Binder design against a Photobacterium DUF4154 domain-containing protein

The target is a DUF4154 domain-containing protein from Photobacterium, possibly a single domain of it.

Target sequence: MLRRLYPALLYTIACLALPLSWAAQAKNQHSQRFSEHDIKAVYVYRLASFIRWPEGKNSNIKYCTLGEDRTTRSLHALFEKPSSRGKLEAIASLTDAALHCDLLFITHDAIQPITPLPQYKGLLTISDSPNMLSEGGMIELRTLNYQIKPILHKGNIHNGLLTVSSQLLRIALIADAKEDKGGKYE

Starting minibinder sequence: NLTPSEGLKAVADLIKKYQDGPGSAEEFKKAFEKAFAKLKKAAEGEPEAKIRMESLRLLYEQLLKKLEQ

Predicted complex (target, then binder):
Amino acid sequence: MLRRLYPALLYTIACLALPLSWAAQAKNQHSQRFSEHDIKAVYVYRLASFIRWPEGKNSNIKYCTLGEDRTTRSLHALFEKPSSRGKLEAIASLTDAALHCDLLFITHDAIQPITPLPQYKGLLTISDSPNMLSEGGMIELRTLNYQIKPILHKGNIHNGLLTVSSQLLRIALIADAKEDKGGKYE
Amino acid sequence: NLTPSEGLKAVADLIKKYQDGPGSAEEFKKAFEKAFAKLKKAAEGEPEAKIRMESLRLLYEQLLKKLEQ
């Protein structure tokens, strides 16, 4: 009687062990999907598709970075993929950005010595620095409630001759920009 | 004779010179106006060059204010 139940019991134990191992493996894979910096880089890349540049320039967008951090490294890695569109260049100055760039991501550390930011015509400025919008920037990437949200300064974007799509307006936050710093840069 | 690209570079190089070097606001203004007039002529009929030109003008205005203080 007991000899016939041994094979069934051993088989039942092995089946229970397999699901536990599988659950632990799935948990590890799930917890390592994307970093905050990878998500910010995807936002920087994707934001160009929600913007209308002057003179109908909506392809071959030249992306630039000013400063170096984990987000700019993620952005460079993104542009190495065959599926990416446009070009990415690391630049050293706002003068080079004004000359060569359509979209500029500025790191938190790089933004401090170059504020206040003018609204350059046809140049979208993006940063994750908390004060960039009040200093003349256009789009802030902010982490809120474990999500990254773009925060738009519509006046600064308008002064740059840029237009925001209705799709971005639906998912973004709008800054209450009563500070007059943008108006001093004509 | 001057291309839009050459005109843009000349104005940008002038701005960089006055960002990091000693110079008077009056000398900068005079040099900028001369270089910018050449750029404006070279950029006729060139929409993207005109946009870049306006961005360089904003950089100039910011730097000029700084030098006048």

Every structure and binding change described here is a computed prediction, not a measurement.

Round 1 introduces L56H, which is computed to be strongly unfavorable. In the starting design, L56 on binder helix 3 only grazes target T95 and A98, yet with histidine there the binder has no reliable predicted placement. A polar ring may suit this spot poorly, though such light contacts do not explain so large an effect. The starting design remains the template, the best design so far, on which changes are made.

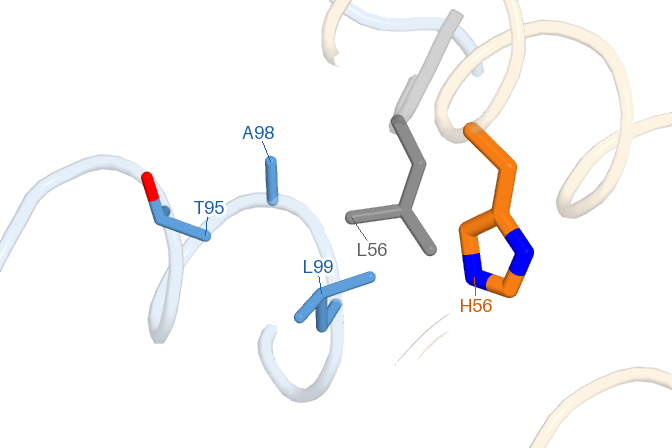
L56H near target T95, A98 and L99, with the old side chain gray, the new one orange and target residues blue. Here and below, any dashes link polar atoms that lie close in one sampled model; the description keeps to bonds found in a majority of the models.

Round 2 combines L8F+R52K, and the calculation strongly disfavors the pair. Binder L8, on helix 1, rests against target L99. R52, on helix 3, forms a salt bridge with target D102, hydrogen bonds to the backbone of L99 and C101, and lies along L99 to C101. The variant cannot be docked with confidence. Lysine keeps the charge but has fewer hydrogen bond donors, and phenylalanine adds bulk, so either could be responsible.

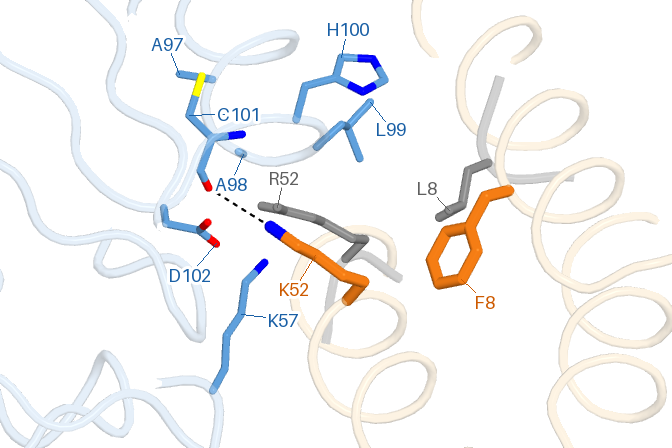
L8F+R52K with target K57 and A97 to D102.

In round 3, S55N on helix 3 is computed to be favorable. Serine already touches target Y120 and hydrogen bonds to the backbone of target K121. Asparagine keeps both interactions and also rests against K121, while binder L56 gains contact with target L99. The slightly longer polar side chain probably fills the site better. S55N enters the template.

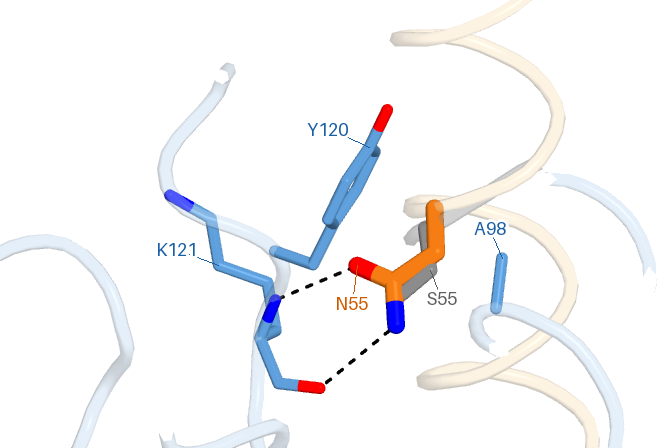
S55N beside target A98, Y120 and K121.

Round 4 tests R52N+L59P, which is strongly disfavored by the calculation. N52 merely brushes target L99, giving up arginine's backbone hydrogen bonds and salt bridge. P59 still meets target T95 and Y120 but loses L94, and binder Q62 leaves target P118. Proline may also distort helix 3, so the blame cannot be divided.

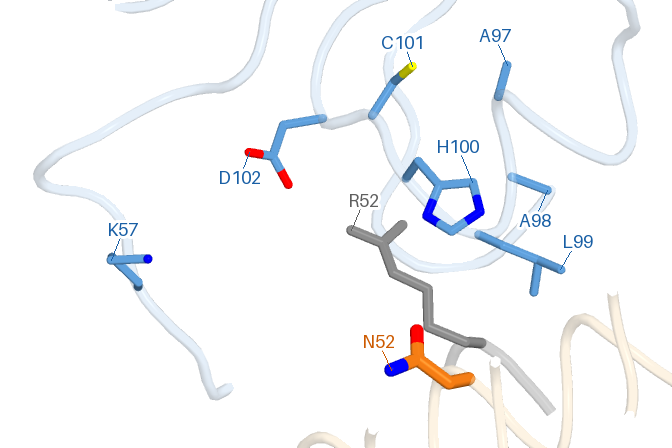
R52N with target K57 and A97 to D102.

N55A, in round 5, is computed to be highly unfavorable. Alanine touches target A98 and Y120 but cannot make the side-chain hydrogen bond to the K121 backbone. Binder L56 also loses target L99, and Q62 loses P118. That hydrogen bond plausibly helps seat the whole helix.

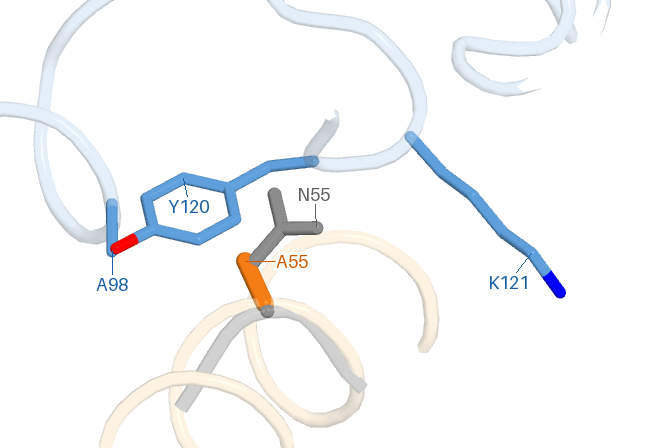
N55A beside target A98, Y120 and K121.

Round 6 pairs P47K+L59T, both on helix 3, and the calculation favors the result. K47 keeps proline's contact with target E55 and adds a salt bridge to it. T59 stays against target T95 and trades leucine's nonpolar contacts with L94 and Y120 for a hydrogen bond to Y120. Elsewhere, binder I15 reaches target T95, and R52 gives up a hydrogen bond to the A98 backbone. Either new polar interaction could account for the gain, and both changes are carried forward.

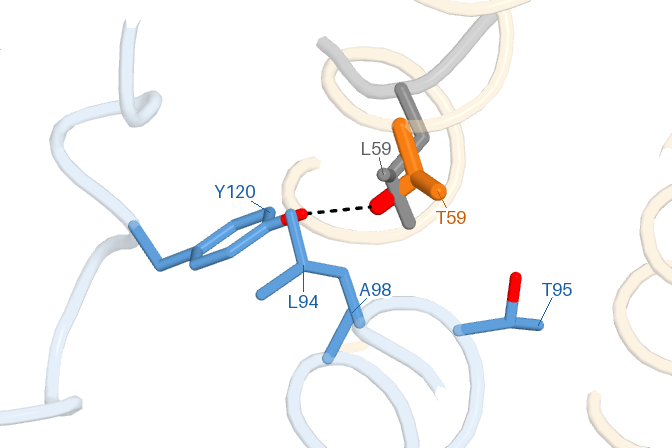
L59T among target L94, T95, A98 and Y120.

In round 7, L58F+T59L is computed to be unfavorable. Binder L58 lies against target P118 and Y120, whereas phenylalanine keeps only Y120. Restoring leucine at 59 removes the hydrogen bond to Y120. Binder Q62 loses its hold on the target P116 backbone and P118, and N55 loses A98, although Q19 gains a hydrogen bond to T95. The larger pair seems to fit this loop less well, but neither change is isolated.

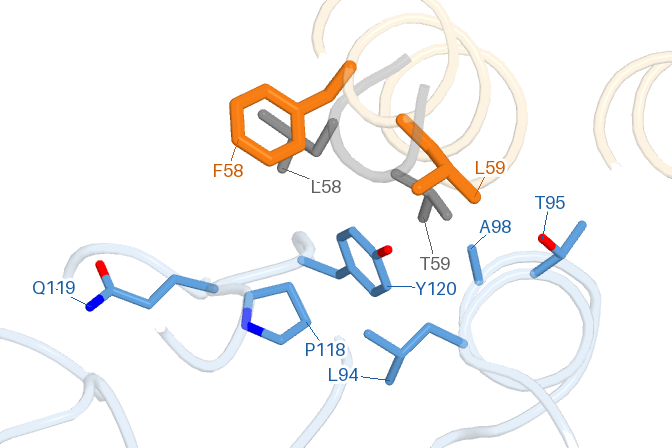
L58F+T59L with target L94, T95, A98 and P118 to Y120.

Round 8 places A12I on helix 1, a change the calculation heavily disfavors. Both side chains touch target L99, but with isoleucine, binder I15 and K16 lose contact with target T95, and E48 loses its salt bridge to target K57. The branched side chain probably holds helix 1 away from the surface.

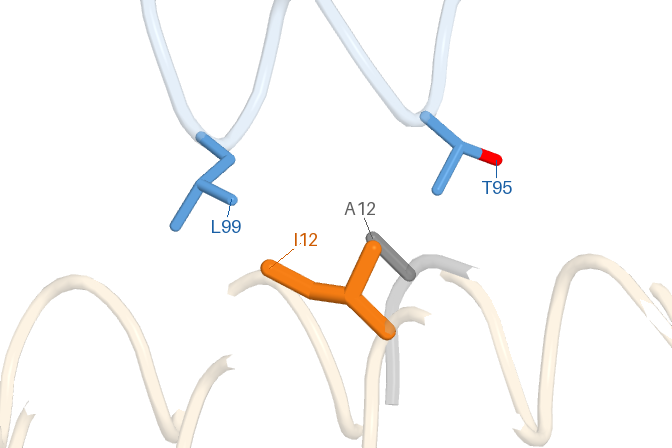
A12I near target T95 and L99.

R52M follows in round 9 and is computed to be unfavorable. Methionine only skims target A98 and L99 and cannot replace arginine's salt bridge or backbone hydrogen bonds. Binder L8 picks up target L99, but I15 and T59 lose T95. This single change suggests that a long side chain is not enough without arginine's charged, hydrogen-bonding tip.

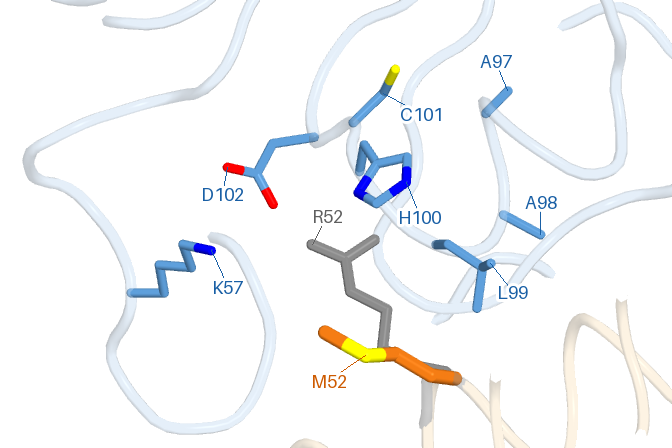
R52M with target K57 and A97 to D102.

Round 10 tries K66R, near the end of helix 3, and the calculation is essentially indifferent. Lysine hydrogen bonds to the backbone of target P113, while arginine makes only glancing contact with P113, I114 and T115. This peripheral bond appears to matter little. The template keeps K66.

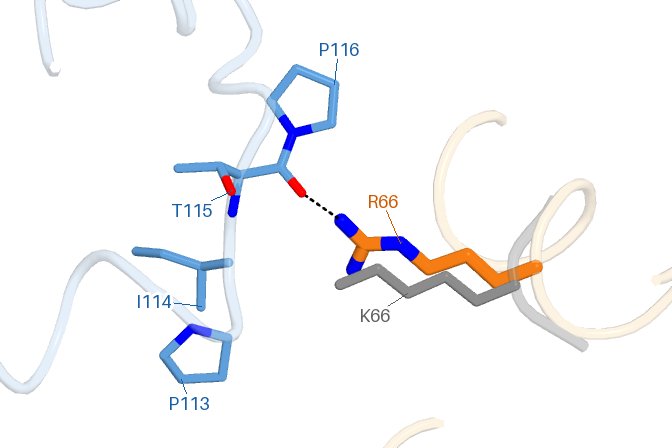
K66R along target P113 to P116.

In round 11, E48R is computed to be about neutral. Binder E48, on helix 3, forms a salt bridge with target K57 but also sits near the like-charged D102. Arginine removes both interactions and brings its own positive charge near K57, while binder R52 is no longer close to that lysine. Attraction and repulsion may roughly cancel here, and E48 stays.

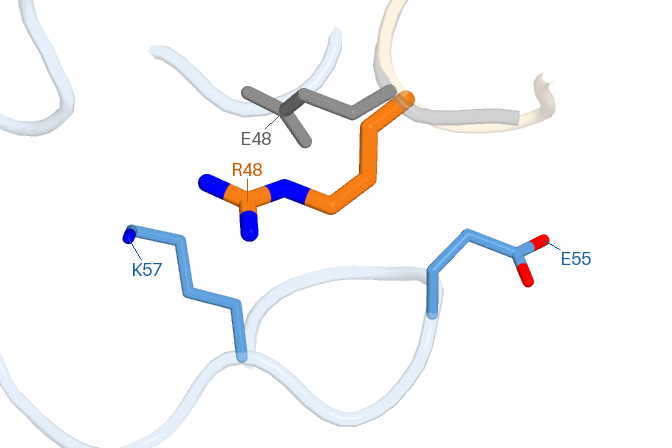
E48R near target E55 and K57.

Round 12 makes R52Y, which is strongly disfavored by the calculation. Tyrosine keeps contact with target L99 but loses H100, the D102 salt bridge and the bonds to the L99 and C101 backbone. Binder E54 gains contact with target K121, while E48 loses K57. Like methionine, tyrosine lacks arginine's polar network, and its rigid ring may explain the greater penalty.

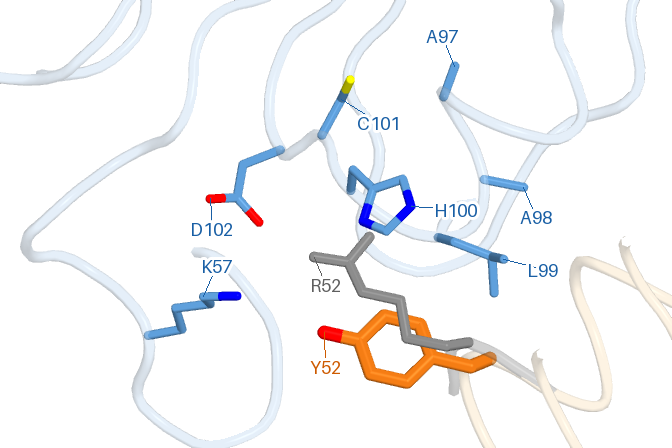
R52Y with target K57 and A97 to D102.

E48Q, in round 13, is computed to make little difference. Glutamine lightly touches target P54 and E55, with neither the attraction to K57 nor the repulsion from D102. Negative, positive and neutral side chains fare alike at binder position 48, so its salt bridge looks dispensable. The template is unchanged.

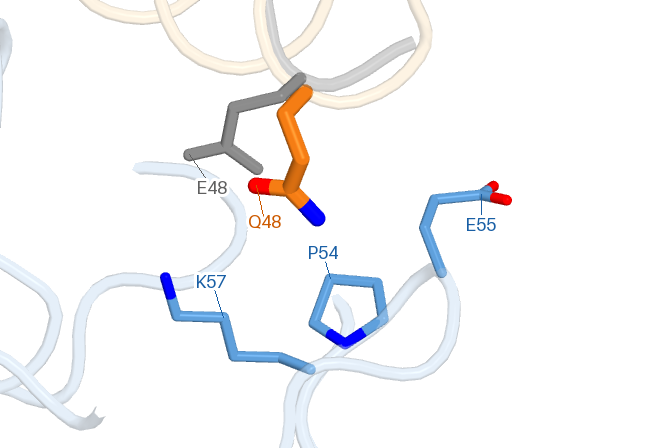
E48Q near target P54, E55 and K57.

In round 14, the calculation strongly disfavors N55F. The template's asparagine nestles among target A98, Y120 and K121 and bonds to the K121 backbone. With phenylalanine, no dependable binding arrangement emerges. The ring cannot form that hydrogen bond and is probably too large for the space.

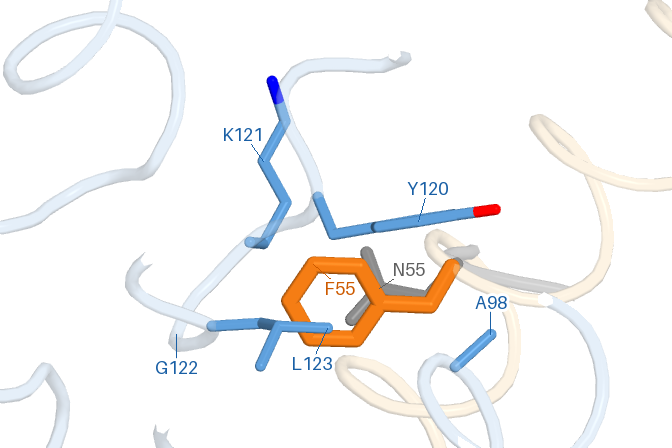
N55F laid onto the earlier design's pose, with target A98 and Y120 to L123.

Round 15 substitutes N55E, and this is computed to be very unfavorable. The binder's position on the target again becomes uncertain. Glutamate is polar, but it is longer than asparagine, normally cannot donate a hydrogen bond, and would probably put a charge in a confined site.

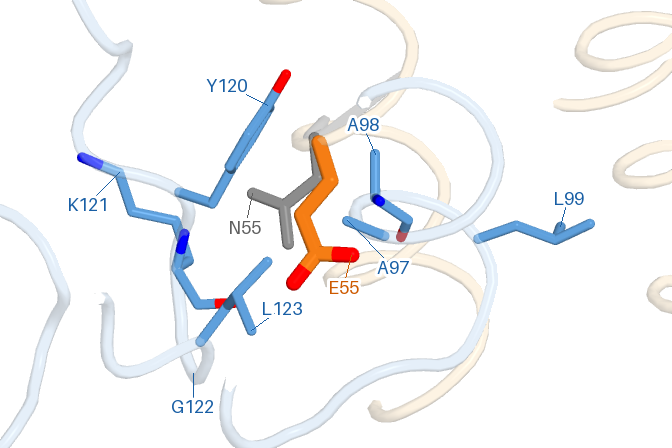
N55E laid onto the earlier design's pose, with target A97 to L99 and Y120 to L123.

Round 16 introduces Q19E on helix 1, and it is favored by the calculation. Glutamine is only loosely in touch with target S93 and T95, whereas glutamate hydrogen bonds to T95. Binder L56 also gains contact with target A98. A carboxylate is a strong acceptor for a threonine hydroxyl, which may secure this edge of the interface. Q19E joins the template.

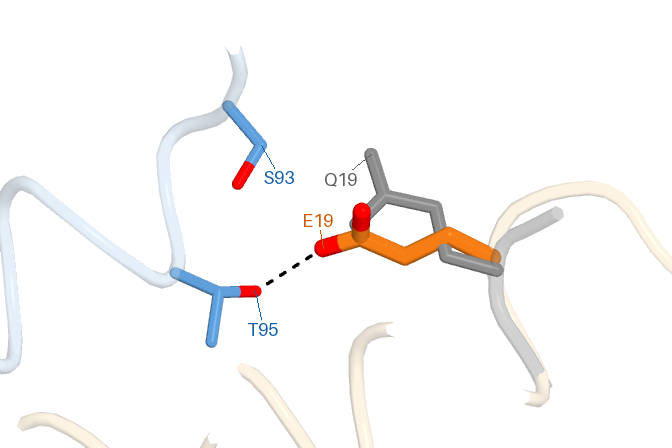
Q19E beside target S93 and T95.

In round 17, N55K is computed to be strongly unfavorable. Asparagine's snug contacts with target A98, Y120 and K121 give way to a complex that cannot be modelled with confidence. Lysine can donate hydrogen bonds, so its length and charge are the likelier problems.

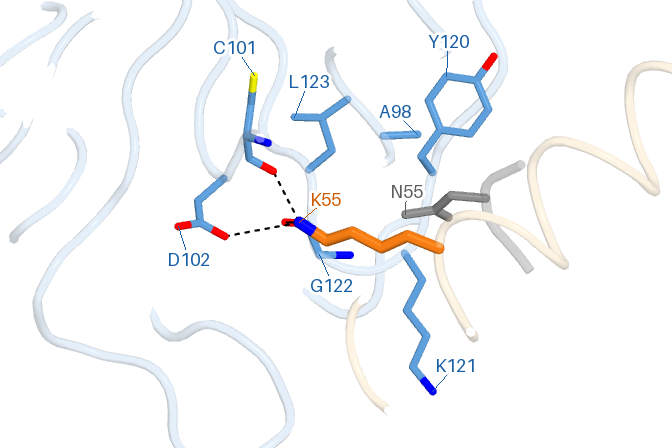
N55K with target A98, C101, D102 and Y120 to L123.

The best design carries Q19E+P47K+S55N+L59T. It is predicted to bind far better than the starting design, with a confidently modelled interface.

Final sequence: NLTPSEGLKAVADLIKKYEDGPGSAEEFKKAFEKAFAKLKKAAEGEKEAKIRMENLRLTYEQLLKKLEQ

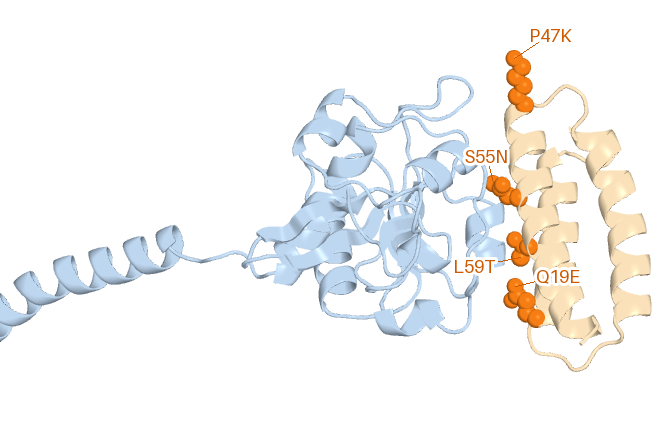
The whole final complex, with the target pale blue, the binder pale orange and side chains that differ from the start as orange spheres.

The predictions favor a binder that lays helix 3 across the target's T95 to D102 segment and P116 to K121 loop, with helix 1 alongside T95, D96 and L99. Two binder positions stand out. Position 52 favors arginine, which engages target D102 and the L99 and C101 backbone together. Position 55 favors a small, neutral hydrogen-bonding side chain against the target K121 backbone, with asparagine ahead of serine.

Around these, the calculation favors binder alanine at 12 and leucine at 56 against target L99, and glutamate at 19 bonded to T95. Binder K47, facing target E55, and T59, bonded to Y120, are favored as a pair. Binder K16 with target D96, I51 with P54 and K121, L58 with P118 and Y120, and Q62 with P116 and P118 also line the modelled interface, though none is tested alone. Binder positions 48 and 66 tolerate the changes tried.

The predictions argue against replacing binder R52, against alanine, bulk or charge at 55, and against isoleucine at 12 or histidine at 56. Phenylalanine at 8 or 58 and proline at 59 appear only in disfavored pairs, so their individual costs remain unknown.